Tuning an antibody Fv against a bacterial TUDOR domain protein

An arginine on a strand, just past a short polar loop, is the landmark of this site on the hypervirulence associated TUDOR domain-containing protein from Actinomycetes. The binder is an antibody Fv. Every structure and effect on binding below is a computed estimate, not a measurement.

Target sequence: MTKKDDDIAKGDEVSWRSHGQEVPGKVTKKITDRTEAAGRTVDASKDDPQYEVESDRSGRSAVHKPGALHKKGDRS

Starting Fv, VH and VL: VH: EVQLVQSGAEVKEPGSSVKVSCKASGGSISSQKISWVRQAPGQGLEWMGVIRRKFNIINYAQKFQGRVTITADESTTTVYMELSSLRSDDTALYYCARLVQADSDDPHSALYLDPWGQGTLVTVSS VL: AIRMTQSPSSLSASVGDRVTITCRASQSIGNDLNWYQQKPGKAPKVLIYGASTLQSGVPSRFSGSGSGTDFTLTISRLQPEDFATYYCQQTFRLPHSFGGGTKVEIK

Computed backbone of the complex, before any changes:
Amino acid sequence: MTKKDDDIAKGDEVSWRSHGQEVPGKVTKKITDRTEAAGRTVDASKDDPQYEVESDRSGRSAVHKPGALHKKGDRS
Amino acid sequence: EVQLVQSGAEVKEPGSSVKVSCKASGGSISSQKISWVRQAPGQGLEWMGVIRRKFNIINYAQKFQGRVTITADESTTTVYMELSSLRSDDTALYYCARLVQADSDDPHSALYLDPWGQGTLVTVSS
Amino acid sequence: AIRMTQSPSSLSASVGDRVTITCRASQSIGNDLNWYQQKPGKAPKVLIYGASTLQSGVPSRFSGSGSGTDFTLTISRLQPEDFATYYCQQTFRLPHSFGGGTKVEIK
């Protein structure tokens, strides 16, 4: 699986599922170590990165694994 | 711990612009979100917009779209709100406030404003 | 934008009274509702967030309830220092709109 090479990056427009709805937003940070994000401790690594996103709808932040994020079209 | 200090009061002529500063101090704030809210004399609170510093994610209330510009200077931890084409009904106290996200027991985390700056009075002569 | 309707716009009450202020959203906002207190000449301060969570340092006589569209702030035993204007705010969707406010005056 080569998804991390096709690559979610800071500033990408993405969407994800929240409470049964597809929510649009933007990637704000790639997380590759244990850190605080979106009000919680996130235990990521370089081999298992996670991404902070910010909802266009509410302005709320969340953290997701790359498989939960859908890039809007083929944004390059 | 975090404090927001705003620039001083201003008196402006109609048709001009005003730029209000909001400087953050204290605490660790690696990705702070700053909202702007105004209050005309004797009136309620009116949400204007929000910026997420560092990432420059910006949203404006439709009423102010095209007249308001919110910017940040990361070297000084200062956020600015500029309102152009001023008219007398823009006379108000202008507040900045930090938009906080906190865990909650309920389906998703809460967003709320804490702390608030002291407010900046902008008076537009009629 | 989500409209927030607050009532009453003002009220007068005696020290010790139970005071109830309501806020109605034009669509469901879950529990994404905050309450703020503003005293004359001061910036607002948060009392309650997430509909019912009391901010640290806020007296327990303040409580919030509701979900969906109908929300209530209650002051169980009004004190002289509770003279203020109270605002609700939703944060379910941008723009994060406020209610019109409720001015509480002590008799």

Numbering is sequential along each chain. Binder positions carry VH or VL, and unmarked residues belong to the target. The arginine is R60, and the loop runs from D56 to S58, with E54 nearby. Each candidate is built on and compared with the incumbent, the best design so far.

The first candidate combines VH K33R/S109T and VL L94Y. The lysine pairs with E54, the serine's backbone bonds to R60, and the leucine lies against R57 and S58. Following these substitutions, the modelled complex is more stable, and this becomes the incumbent. The E54 and R60 bonds persist, while the tyrosine spreads from D56 to G59. Broader coverage of the loop may help, though no substitution is tested alone.

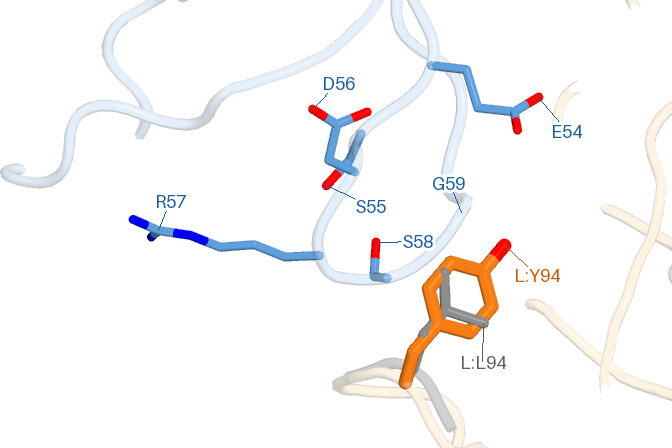
VL L94Y beside target E54 to G59, with the old side chain gray, the new one orange and target residues blue. The close-ups each come from a single predicted structure, whose polar contacts are dashed; the text counts only contacts that most of the models share.

VH K54A/D105G replaces residues with no steady hold on the target. After the change, predicted affinity is higher, and both substitutions are carried forward. Neither new residue gains a lasting contact, so the contacts leave the improvement unexplained.

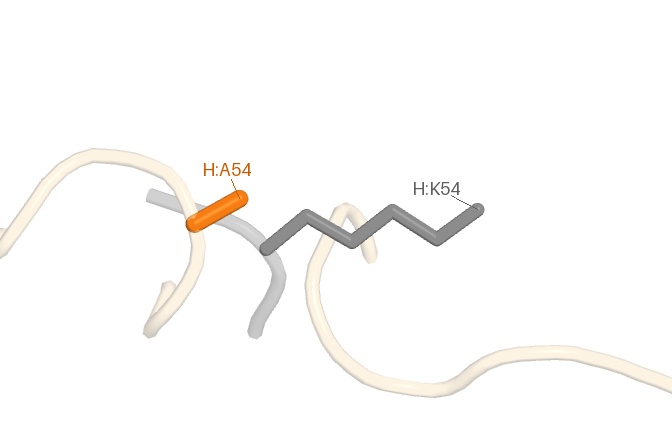
VH K54A, with no target residue near enough to draw.

VH R33S/F55S with VL D32Q alters the salt-bridge partners of E54 and R60 and a ring resting on K10 and T28. The combination seems, in prediction, to diminish affinity sharply. VH S55 finds hydrogen bonds to K26 and E54, but these apparently cannot replace the lost charge pairs and packing.

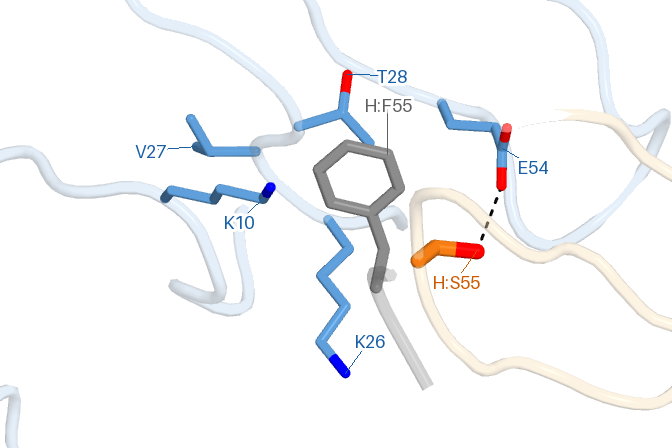
VH F55S near target K10, K26, T28 and E54.

VH R33H/N56W/T109L changes that arginine again, an asparagine grazing K26, and a threonine touching G39 and R60. Predicted affinity goes down steeply. The leucine keeps the backbone bond to R60 and the tryptophan finds no partner. The histidine, shorter than arginine and mostly neutral, scarcely reaches E54, a likely cost.

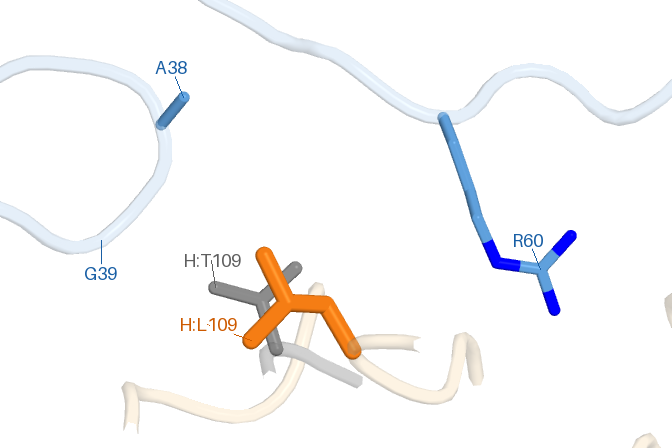
VH T109L near target A38, G39 and R60.

Next is VH F55M/L111D with VL Y94H, at residues covering K10 and T28, G59 and R60, and the loop, respectively. The result is a much looser predicted binder than the incumbent. The methionine packs like the phenylalanine and the aspartate pairs with R60, but the histidine covers less loop and VH R33 loses its bridge to E54. The added charge pair apparently does not compensate.

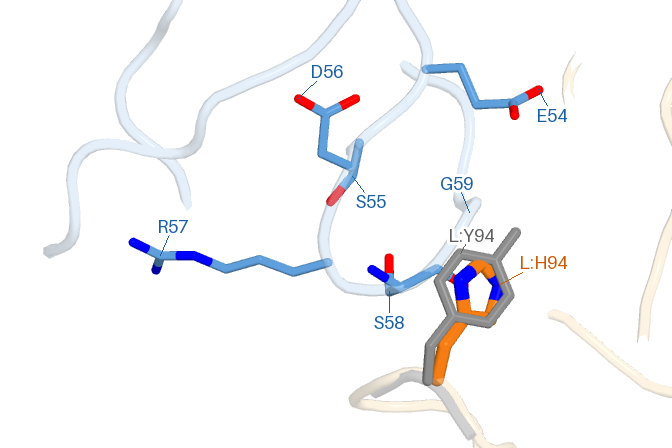
VL Y94H beside target E54 to G59.

VH Q101E/S104I changes a glutamine bonded to the backbones of A38 and S61, and a serine without steady contacts. Put simply, the Fv is expected to stick far less tightly. The glutamate leaves A38 for R60 and S61, while the isoleucine only brushes the target. These contacts offer no clear cause.

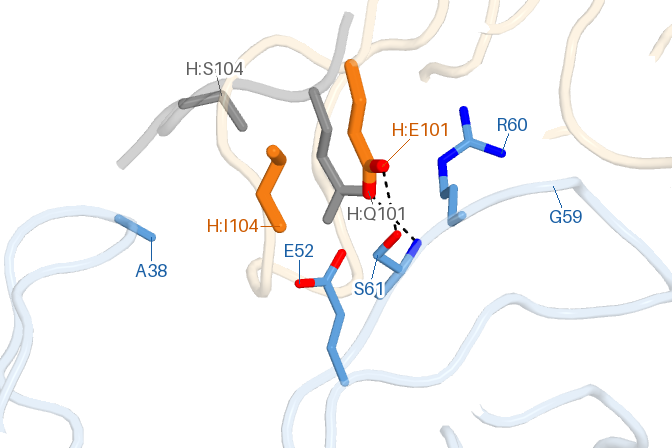
VH Q101E/S104I near target A38, E52, R60 and S61.

VH N56Y/D103Y places tyrosines where the old residues graze K26 and G39. Following this, the modelled complex is about equally stable, and the incumbent stays. Neither ring engages firmly, suggesting that both positions are peripheral.

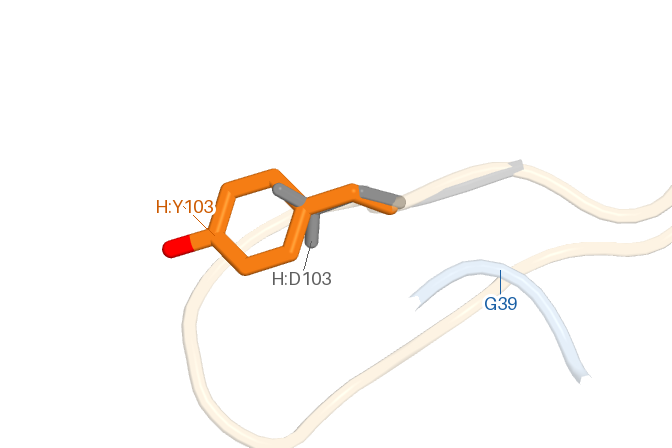
VH D103Y near target G39.

VH R52N/N56E with VL Y94T replaces another arginine paired with E54, the asparagine near K26, and the loop-covering tyrosine. Afterwards, computed affinity is much lower. VH N52 offers E54 only a hydrogen bond, the glutamate makes no steady contact, and the threonine bonds to R57 without covering the loop. Lost charge pairing and packing probably both matter.

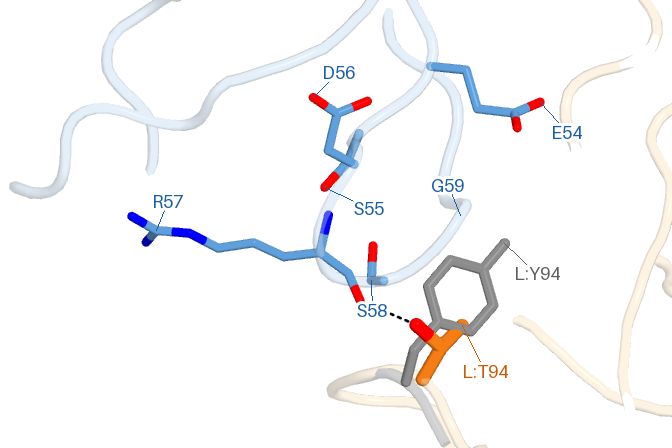
VL Y94T beside target E54 to G59.

VH I57L/L111P alters residues lying against E54 and against G59 and R60. The pair seems to diminish predicted affinity greatly. The new leucine still meets E54, but the proline misses G59, and VH Q101 lets go of A38. Proline's constrained backbone may distort CDR-H3.

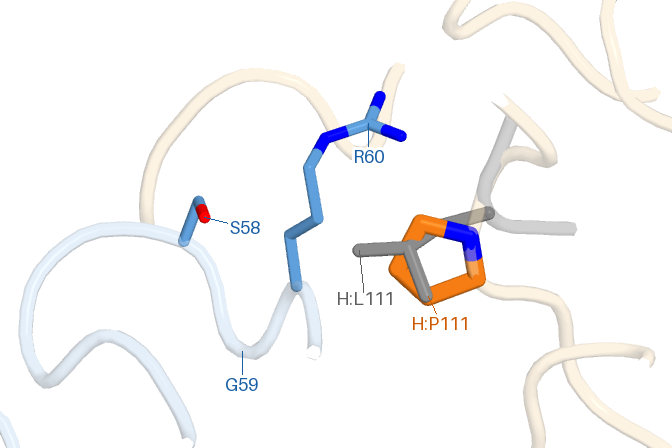
VH L111P near target S58, G59 and R60.

VH R52I/L111F with VL P95R changes an E54 partner, the same leucine, and a proline with no lasting contact. Predicted affinity goes down sharply. The model cannot place the Fv reliably, so new contacts cannot be read. Removing a charge beside E54 is one plausible cause.

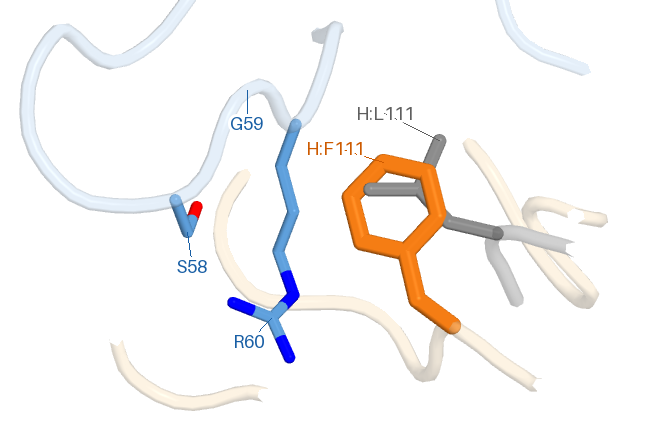
VH L111F with target S58, G59 and R60.

VH N56S/T109I/L111F revisits the residues near K26, G39 and R60. It gives about as tight a predicted binder as the incumbent, which is retained. The serine's backbone bonds to K26, the isoleucine hardly meets R60, and the phenylalanine covers G59 and R60 as leucine did. That ring can thus be accommodated, which points to the other substitutions in the preceding candidate.

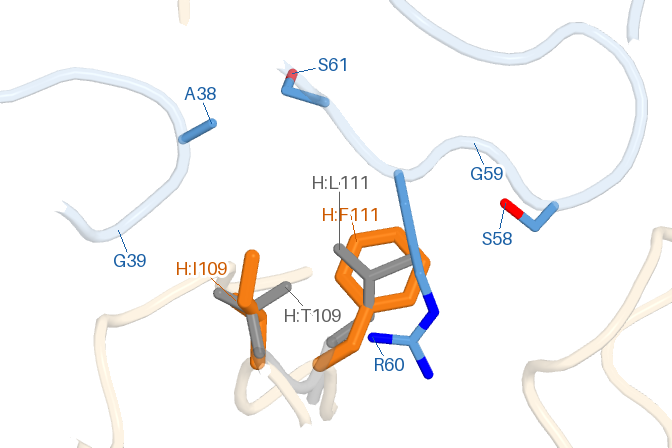
VH T109I/L111F near target A38, G39 and S58 to S61.

VH R52N/I57G with VL T91S changes two neighbours of E54 and a threonine skimming S58 and R60. In plain terms, the Fv is predicted to stick less tightly. The asparagine hydrogen-bonds to E54, the glycine loses contact, and the serine behaves like the threonine. New contacts from CDR-H2 to K10 and K26 may soften the loss of the salt bridge.

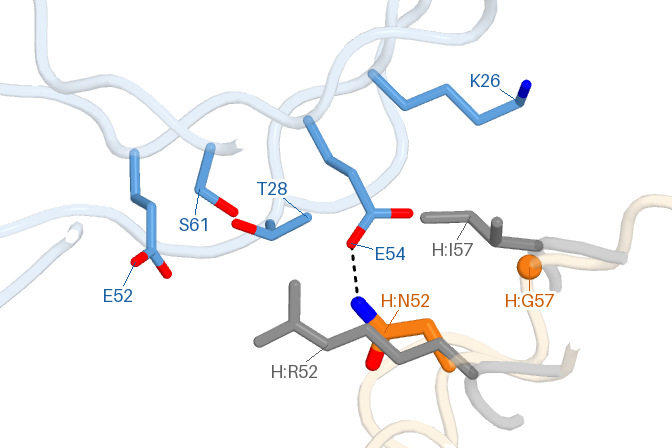
VH R52N/I57G near target K26, T28, E52, E54 and S61.

VH R52K with VL D32E preserves the charges facing E54 and R60. Following these substitutions, the modelled complex is far less stable. Both salt bridges survive, although VH I57 slips off E54. The contacts explain little, but side-chain length and shape may matter alongside charge.

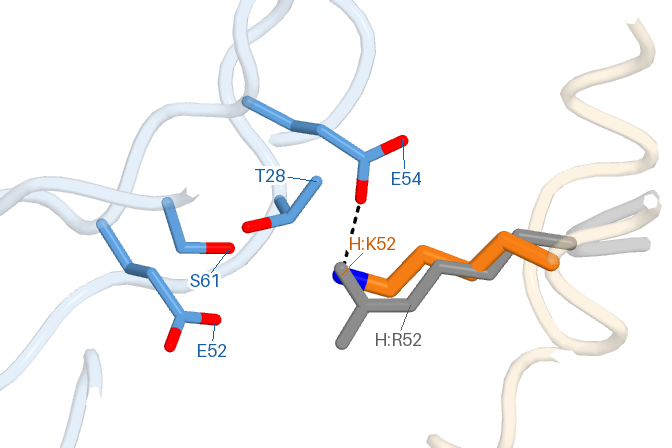
VH R52K near target T28, E52, E54 and S61.

VH R33Y/F55H with VL D32Y changes partners of E54, of K10 and T28, and of R60. After this, predicted affinity is far lower. No trustworthy binding arrangement emerges, plausibly because tyrosines cannot supply the charges removed.

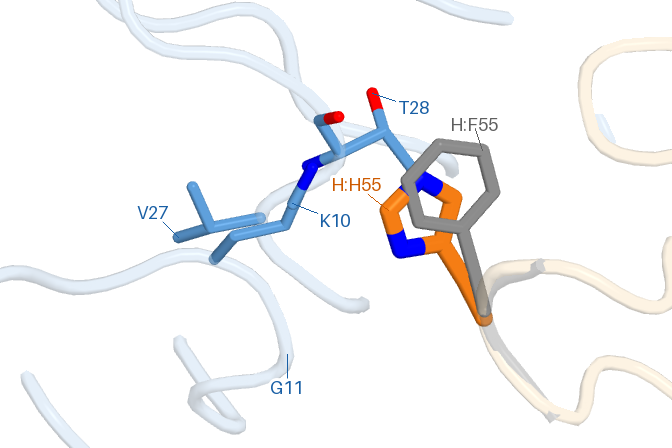
VH F55H laid onto the incumbent's pose, near target K10, G11, V27 and T28.

VH Q101E/D103P/P107G alters the glutamine at A38 and S61, the aspartate grazing G39, and a proline with no steady partner. The set seems to enhance predicted affinity and becomes the incumbent. The glutamate lies against R60 and bonds to S61, VH P103 stays peripheral, and the glycine forms a backbone-to-backbone bond with G39. Since VH Q101E also appeared in a much poorer candidate, the gain may depend on a reshaped CDR-H3, where glycine adds flexibility and an amide hydrogen that proline lacks.

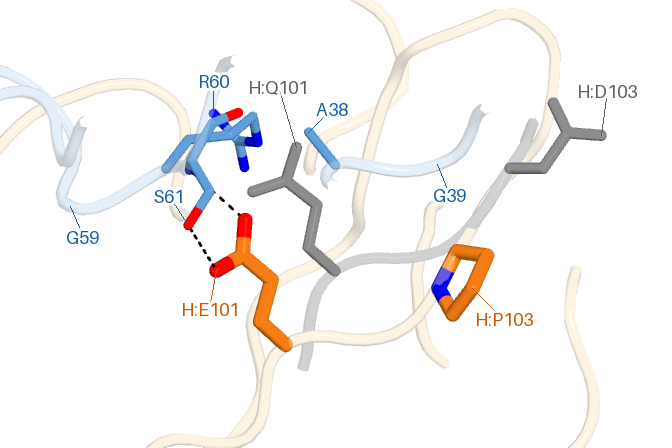
VH Q101E/D103P near target A38, G39, R60 and S61.

VH G105H with VL T91W/Y94Q changes a glycine grazing G39, a threonine whose backbone now bonds to R60, and the loop-covering tyrosine. Predicted affinity goes down markedly. The tryptophan trades that bond for packing, the glutamine bonds to the loop but covers less, and VH G107 loses G39. Added bulk may disturb the backbone fit.

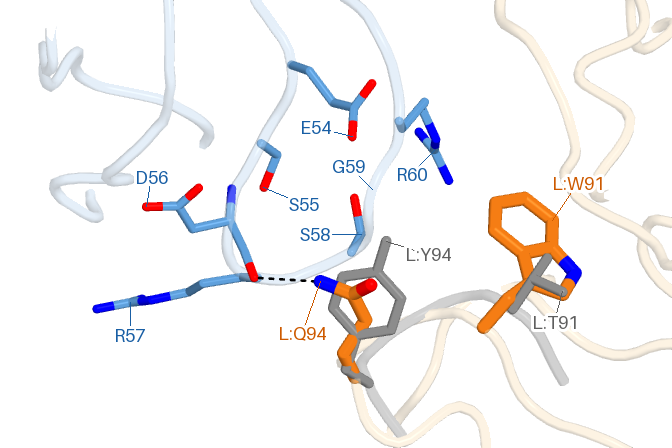
VL T91W/Y94Q beside target E54 to R60.

VH E101Y/G107H replaces the residues bonded to S61 and G39. The variant is a much looser predicted binder than the incumbent. Both rings make only glancing contact, and neighbouring holds on G59 and R60 disappear, suggesting a poor fit for large side chains.

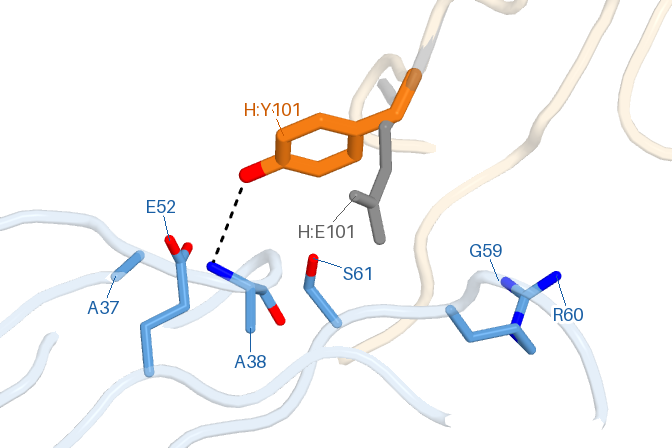
VH E101Y near target A38, E52, R60 and S61.

VH E101G/G105S/G107R changes those same positions and the other glycine near G39. Simply put, the Fv is expected to stick much less tightly. VH G101 and VH S105 make no steady contact, and backbone bonds to R60 are lost. The new arginine approaches R40, which probably repels it.

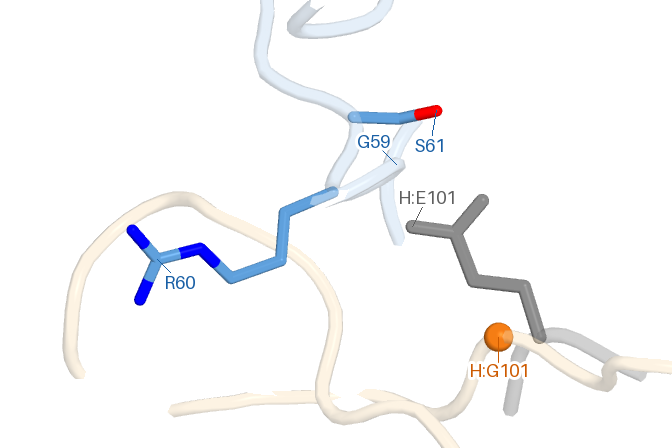
VH E101G near target G59, R60 and S61.

The best design overall carries VH K33R/K54A/Q101E/D103P/D105G/P107G/S109T and VL L94Y. It is predicted to bind far better than the starting Fv, with a confidently modelled interface.

Final Fv: VH: EVQLVQSGAEVKEPGSSVKVSCKASGGSISSQRISWVRQAPGQGLEWMGVIRRAFNIINYAQKFQGRVTITADESTTTVYMELSSLRSDDTALYYCARLVEAPSGDGHTALYLDPWGQGTLVTVSS VL: AIRMTQSPSSLSASVGDRVTITCRASQSIGNDLNWYQQKPGKAPKVLIYGASTLQSGVPSRFSGSGSGTDFTLTISRLQPEDFATYYCQQTFRYPHSFGGGTKVEIK

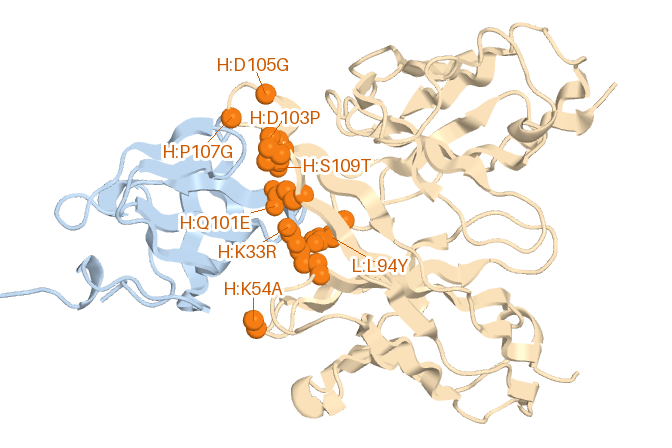
The final complex, with the target pale blue, the binder pale orange and the changed side chains as orange spheres.

The predictions favor a binder that meets E54 with arginines at VH 33 and VH 52, and R60 with an aspartate at VL 32, backbone bonds from VH 109 and VL 91, and leucine or phenylalanine at VH 111. They also favor tyrosine at VL 94 across the loop, phenylalanine at VH 55 on K10 and T28, and isoleucine at VH 57 against K26 and E54. In CDR-H3, the preferred combination puts glutamate at VH 101 against S61 and glycine at VH 107 against G39. VH 56 and VH 103 appear more tolerant.

The predictions disfavor removing the charge pairs, shrinking VL 94, adding bulk at VH 101 or VH 107, and placing positive charge near R40. Even swaps that preserve charge deserve caution. Because every candidate combines substitutions, these preferences are inferences from groups of changes.